A surface that mixes hydrophobic side chains with polar and charged ones asks a binder to cover the former while leaving the latter with water or suitable partners. The site here, formed mainly by a helix and a strand, belongs to a predicted SnoaL-like aldol condensation-catalyzing enzyme from Nonomuraea maritima.

Target sequence: MTDNKSIVQQALTALVATGDVDALAPLLRDDFVHHRPDSTSASKAEWLAAVRAALVPLAGMHVEIQHLLADGDHVVMHSRRRLPGGTAEIAVVDVWRLDDGLIAEAWEIIEPVSRAAANLTWWEPADH

The starting binder was a 112-residue nanobody: EVQLVESGGGLVQAGGSLRLSCVASGISIEDGLLAWYRQPPGNERDWVATIGDGFTLYADSVKGRFTVSRDNAKNTLYLQMNSLEPEDTATYYCWDLFKDIWGQGTLVTVSS

Predicted starting complex, target first:
């Protein structure tokens, strides 16, 4: 049986190495849900459409995977992503839950590097 | 300094074989996610093969002819290329997907 970390690495290959969203789709359950921190979510179809649309403006994006960790049904990826020319950089945590060898759920947390210092004092007014 | 250095390219006749090497320094390839790409003359880079934790994947155009492997003791990624065809002519690059580090490439020319 292919372990959960291996399944996530195959999804990373489809998305980052090949840019082939059609190779990503079979790795997701039909009832896949992608969650954002603002309590919004996307279905499999909605998320795949968003990924496909994003591949163009993200062309040439540098992705460095800092940690890829697996425990039970969950895989956690901690990454840095930067656009060419240094115009934008984010730190990202993705949490995937796998069920029966397929990706069933995902949570994505993005922190823009330009906001990281301000975010340390999140209890203060936003114009800090 | 972190580097990937490809070698093993050259001129070979159609039907022949070559083995490419990619030696990593400054990082370990053990448990990494590594890939081979190729750039045909005048074209974009194309994905060739990926090796990860317990799996390998191949582009349809190379399945059954190419084999990716790694030797953790030598910190080296390999691409064994058999039954070479003229359309396999390209500069071949190795890539560490986790670190987003590319080698400088090694040229493979397949003559008919």
């Amino acid at each position: 049986m292919t372990d959960n970390k291996s399944i996530v690495q195959q999804a990373l290959t489809a998305l980052v190495a090949t840019g082939d969203v059609d190779a990503l789709a079979p790795l997701l359950r039909d009832d896949f849900v992608h969650h954002r921190p603002d309590s919004t979510s996307a279905s499999k179809a909605e998320w795949l459409a968003a990924v496909r649309a994003a591949l163009v403006p993200l062309a040439g994006m540098h992705v460095e995977i800092q940690h890829l960790l697996a425990d039970g049904d969950h895989v956690v990826m901690h990454s840095r992503r930067r656009l060419p020319g240094g115009t934008a950089e984010i730190a990202v945590v993705d949490v995937w839950r796998l069920d029966d060898g397929l990706i069933a759920e995902a949570w994505e947390i993005i922190e823009p590097v330009s906001r990281a210092a301000a975010n340390l004092t999140w209890w203060e007014p936003a114009d800090h | 300094e972190v580097q990937l250095v490809e070698s093993g390219g050259g001129l070979v006749q159609a039907g022949g074989s070559l083995r490419l090497s990619c030696v990593a320094s400054g990082i370990s390839i053990e448990d990494g996610l590594l890939a081979w790409y190729r750039q045909p003359p005048g074209n974009e880079r194309d994905w060739v093969a990926t090796i990860g934790d317990g799996f390998t994947l191949y582009a349809d155009s190379v399945k059954g002819r190419f084999t990716v492997s790694r030797d953790n003791a030598k910190n080296t990624l390999y691409l064994q290329m058999n039954s070479l065809e003229p359309e396999d002519t390209a500069t071949y690059y190795c890539w560490d997907l986790f670190k987003d580090i590319w080698g400088q490439g090694t040229l493979v020319t397949v003559s008919s």

Numbering runs sequentially along each chain, not by an antibody scheme. All structures and binding outcomes were computed, not measured. Each variant was made from the template, the best design so far, and compared with it.

Trp95Lys changed a residue in the binder's CDR3 loop that rested against target Val16 and Ala17. Checked in silico, it looked like an upgrade and became the template. Lys95 made no lasting target contact, but binder Trp47 now reached target Ala17, and binder Phe98 reached target Gln9. Removing the bulky ring may have let these residues settle closer.

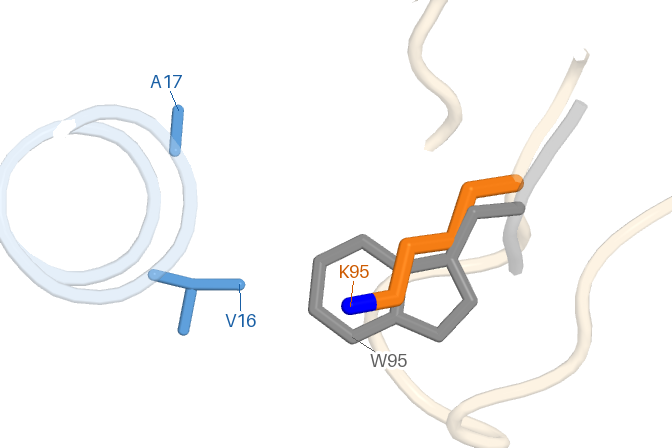
Trp95Lys beside target Val16 and Ala17, with the old side chain gray, the new one orange and target residues blue. Dashes in these pictures mark polar contacts in a single prediction; the text follows the consensus of the predictions, so the two can differ.

Gly54Thr/Leu97Lys altered a CDR2 glycine that grazed target Met1 and a CDR3 leucine that brushed target Thr13 and Val63. Predicted affinity fell sharply, and no reliable binding arrangement emerged. A charge near the helix's hydrophobic residues or lost glycine flexibility could have been responsible, but the swaps were not separated.

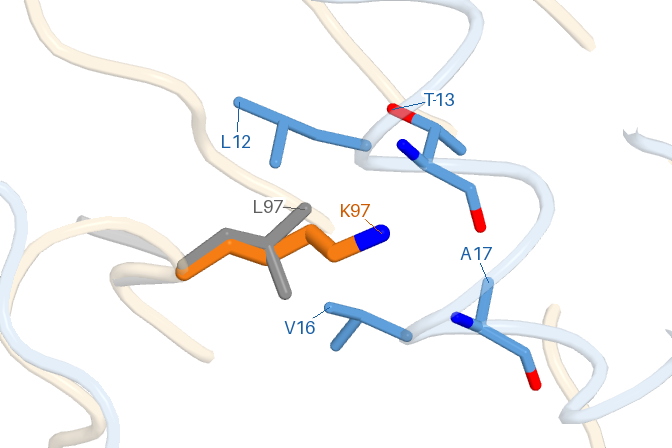
Leu97Lys overlaid on the template's pose, near target Leu12, Thr13, Val16 and Ala17.

Phe98Gln replaced a CDR3 ring that lay against target Gln9, Ile65 and Leu68, at a position whose backbone hydrogen-bonded to that of Ile65. Introducing it brought a decline in predicted binding. Glutamine kept the Ile65 interactions and hydrogen-bonded to Gln9, but left Leu68, while binder Leu57 lost target Gln10. The new bond apparently did not repay the loss of hydrophobic surface.

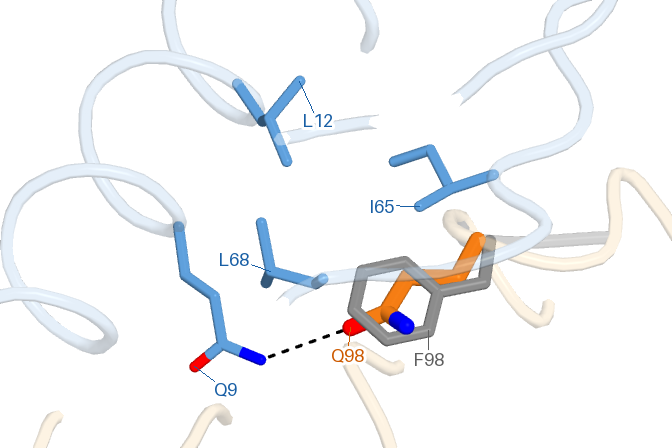
Phe98Gln with target Gln9, Leu12, Ile65 and Leu68.

Phe98Trp enlarged the same ring beside target Gln9, Ile65 and Leu68. This variant was predicted to be a much poorer binder than the template. Tryptophan retained the backbone bond and the Ile65 and Leu68 contacts, losing only Gln9. The larger ring may have fitted awkwardly, though the contacts hardly explained so large a drop.

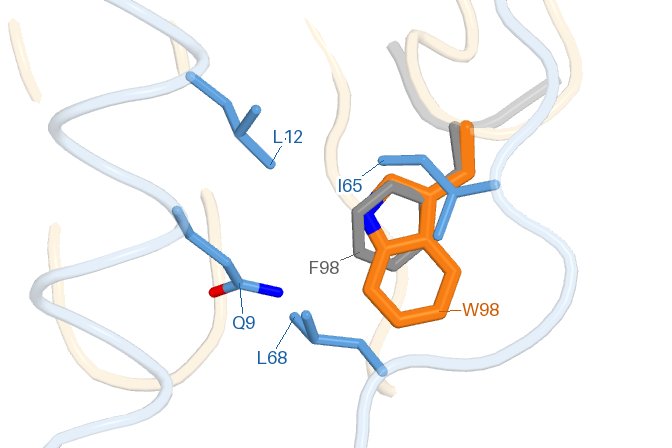
Phe98Trp with target Gln9, Leu12, Ile65 and Leu68.

Phe55Trp enlarged a CDR2 ring lying along target Ser6, Gln9 and Gln10. In silico, it looked like a major downgrade. Tryptophan kept those contacts and added a hydrogen bond to Gln9. However, binder Leu33 lost target Leu12, binder Leu57 lost target Gln10, and binder Asp53 lost its backbone bond to Gln9. The extra bulk probably displaced the surrounding interface.

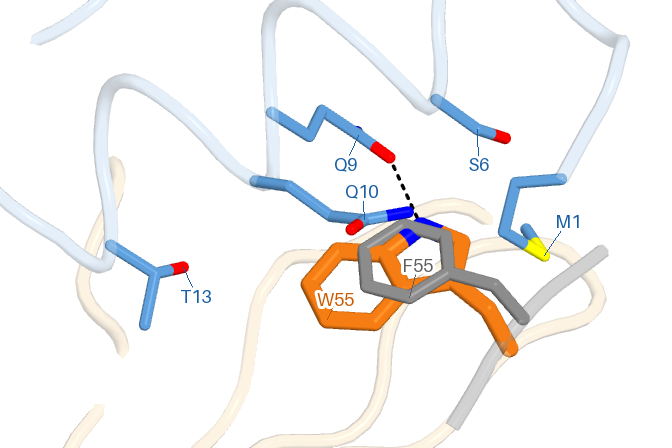
Phe55Trp with target Ser6, Gln9, Gln10 and Thr13.

Leu33Tyr changed a CDR1 residue nestled against target Gln9 and Leu12. Computed affinity dropped steeply, and the binder could not be placed with confidence. Either the ring or its hydroxyl might have been hard to accommodate.

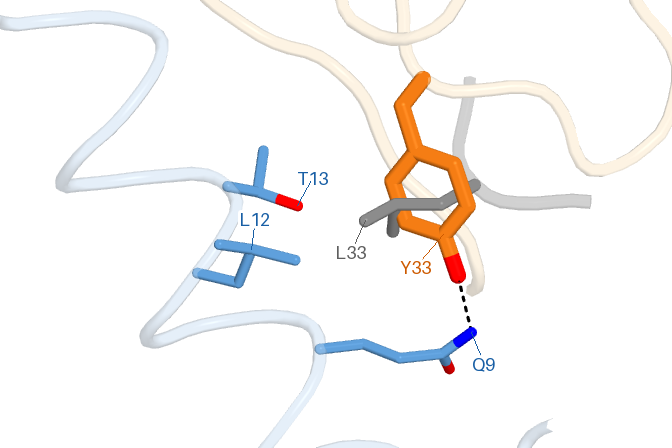
Leu33Tyr with target Gln9, Leu12 and Thr13.

Asp100Thr removed a CDR3 carboxylate from a residue that touched and hydrogen-bonded to target His62. The swap brought a large decline in predicted binding and left no dependable model of the complex. Threonine's neutral hydroxyl was probably a poor substitute as the histidine's partner.

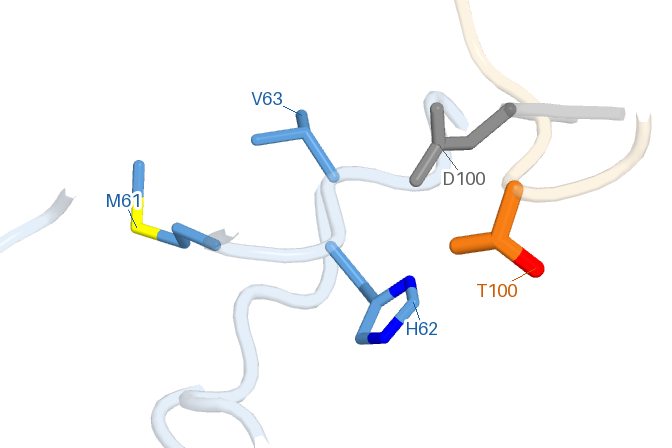
Asp100Thr overlaid on the template's pose, near target Met61, His62 and Val63.

Phe98Leu put a smaller hydrophobic group where the ring met target Gln9, Ile65 and Leu68. The variant was predicted to be on par with the template, which kept Phe98. Leucine held only the Ile65 packing and backbone bond. This suggested that the Gln9 and Leu68 contacts were dispensable when a suitably shaped nonpolar group covered Ile65.

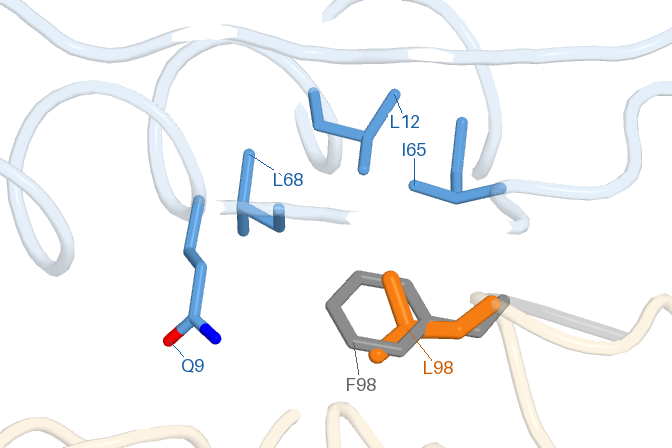
Phe98Leu with target Gln9, Leu12, Ile65 and Leu68.

Asp100Leu made the binder's partner for target His62 nonpolar. Checked computationally, it looked like a severe downgrade, with no trustworthy pose. Leucine's side chain cannot hydrogen-bond, so this result, like threonine's, pointed to a need for the carboxylate.

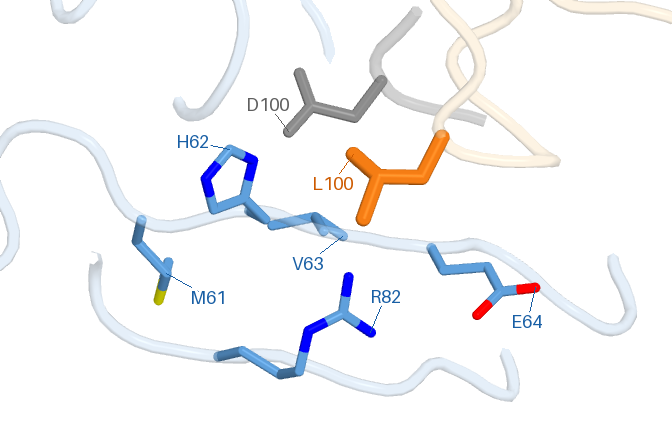
Asp100Leu with target Met61, His62, Val63, Glu64 and Arg82.

Asp53Ser neutralized a CDR2 residue that sat near target Asp3 and bonded through its backbone to target Gln9. Predicted affinity rose, and Ser53 joined Lys95 in the template. Its backbone hydrogen-bonded to both Ser6 and Gln9 of the target. The likely benefit was relief of repulsion between the negative charges.

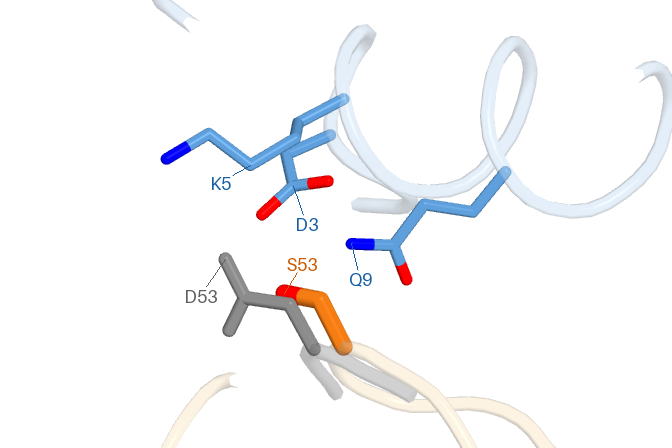
Asp53Ser with target Asp3, Lys5 and Gln9.

Thr50Ala/Phe98Ile shortened a CDR2 residue touching target Thr13 and replaced the ring against target Gln9, Ile65 and Leu68. Together they lowered predicted binding. Ala50 only skimmed Thr13, while Ile98 kept just the Ile65 packing and backbone bond. Leucine had made the same contacts without penalty, so the cost may have come from thinner Thr13 packing or isoleucine's different branching.

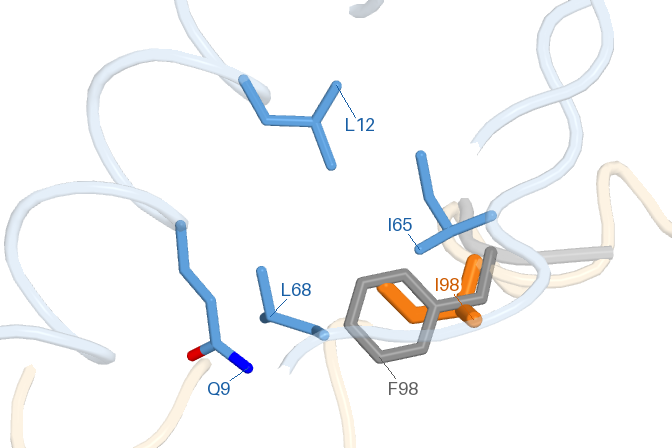
Phe98Ile with target Gln9, Leu12, Ile65 and Leu68.

Ser53Arg/Phe55Leu changed the serine whose backbone bonded to target Ser6 and Gln9, and the ring spanning target Ser6, Gln9 and Gln10. This binder was expected to be far poorer than the template, and its placement was uncertain. Arginine may have crowded the helix, or leucine may have covered too little of it.

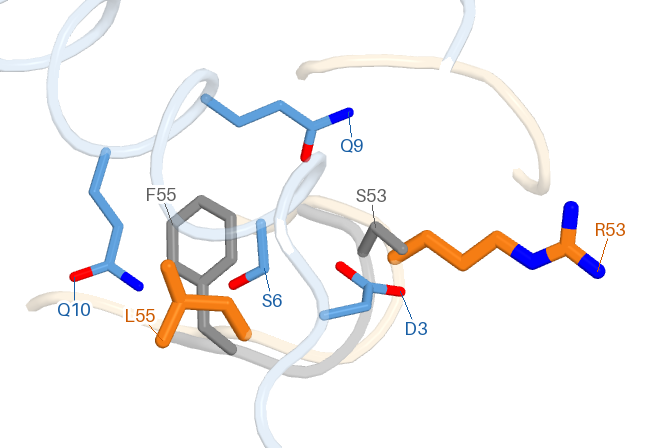
Ser53Arg/Phe55Leu overlaid on the template's pose, near target Asp3, Ser6, Gln9 and Gln10.

Phe98Asn put a short amide in place of the ring contacting target Gln9, Ile65 and Leu68. In silico, it looked like a large downgrade. Only the Ile65 packing and backbone bond remained there, and binder Leu57 lost target Gln10. Since the similarly sized leucine was tolerated, polarity was the likelier problem.

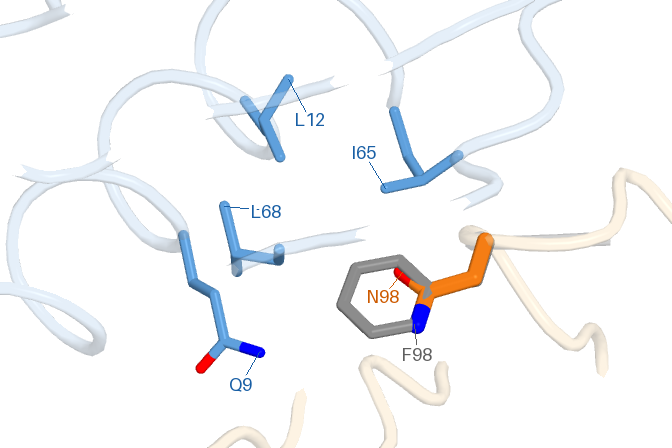
Phe98Asn with target Gln9, Leu12, Ile65 and Leu68.

Asp31Glu/Leu33Phe changed two CDR1 residues, an aspartate grazing target Gln9 and the leucine against target Gln9 and Leu12. Computed affinity went up, and both swaps entered the template. Glu31 had no persistent target contact, whereas Phe33 kept leucine's partners and reached target Ile65. Bridging helix and strand plausibly helped, though neither swap was tested alone. In hindsight, tyrosine's difficulty at position 33 may have been its hydroxyl.

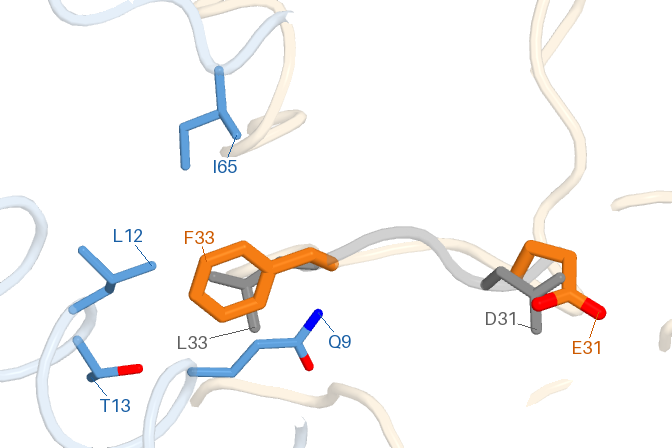
Asp31Glu/Leu33Phe with target Gln9, Leu12, Thr13 and Ile65.

Gly54Glu/Phe98Asn altered a glycine now brushing target Ser6 and a ring now resting on target Ile65 and Leu68. Introducing the pair gave a steep decline in predicted binding. Glu54 pressed against the like-charged target Asp3 and made a backbone bond to Ser6, while binder Ser53 lost its own bond to that residue. Asn98 kept only its backbone bond to Ile65. Asparagine had already been costly alone, and charge repulsion may have added to the damage.

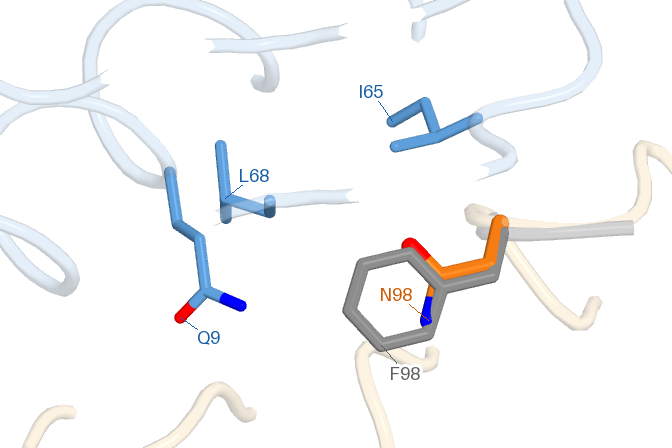
Phe98Asn with target Gln9, Ile65 and Leu68.

Phe98Trp was tried on the updated template, replacing the ring against target Ile65 and Leu68. It was again predicted to bind far more poorly. Tryptophan preserved those contacts and the backbone bond, and added target His67. Binder Trp47 gained target Ala17 as binder Leu97 lost it, and binder Asp100 bonded to the backbone of target Val63. These contacts did not explain the decline, a reminder that touching more need not mean fitting better.

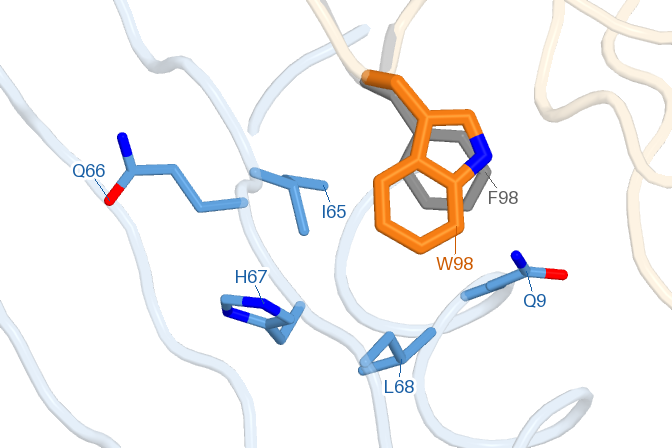
Phe98Trp with target Gln9, Ile65, Gln66, His67 and Leu68.

Gly52Tyr/Phe98Trp enlarged a CDR2 glycine lightly touching target Gln9, along with the ring on target Ile65 and Leu68. Checked in silico, it looked like a major downgrade, and no convincing pose emerged. Tryptophan alone had been very costly, so tyrosine's contribution remained unknown.

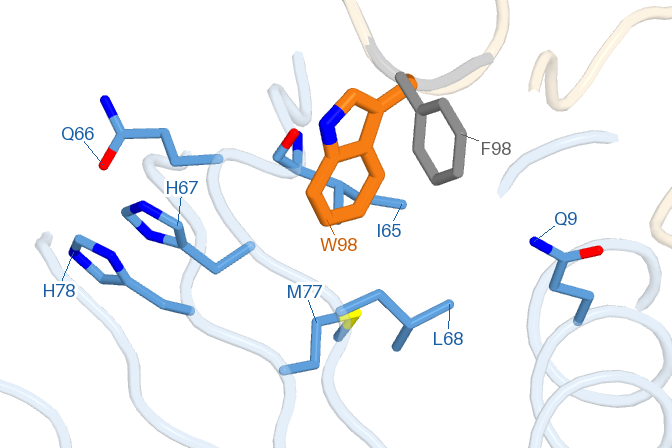
Phe98Trp overlaid on the template's pose, near target Gln9, Ile65, His67 and Leu68.

The best design carried Asp31Glu/Leu33Phe/Asp53Ser/Trp95Lys. It had a confidently modelled interface and was predicted to bind far better than the starting nanobody.

Final sequence: EVQLVESGGGLVQAGGSLRLSCVASGISIEEGFLAWYRQPPGNERDWVATIGSGFTLYADSVKGRFTVSRDNAKNTLYLQMNSLEPEDTATYYCKDLFKDIWGQGTLVTVSS

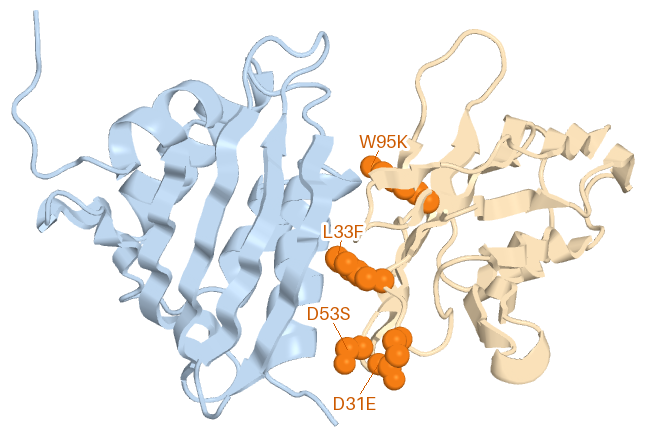
The final complex, with the target pale blue, the binder pale orange and side chains that differ from the start as orange spheres.

Along the target helix, the predictions favored binder Phe55 over target Ser6, Gln9 and Gln10, and binder Phe33, introduced with Glu31, linking target Leu12 to Ile65. They preferred a small neutral residue at binder position 53, near target Asp3, and lysine over tryptophan at 95. Binder Tyr37, Trp47, Thr50, Leu57 and Leu97 covered the stretch from target Gln10 to Thr18, though none was varied alone.

Along the strand, they favored a medium-sized hydrophobic residue, phenylalanine or leucine, at binder position 98 against target Ile65, and aspartate at 100 facing target His62. Binder Lys99, never varied, formed a salt bridge with target Glu64. The predictions argued against tryptophan at binder positions 55 and 98, amides at 98, tyrosine at 33, threonine or leucine at 100, and negative charge beside target Asp3.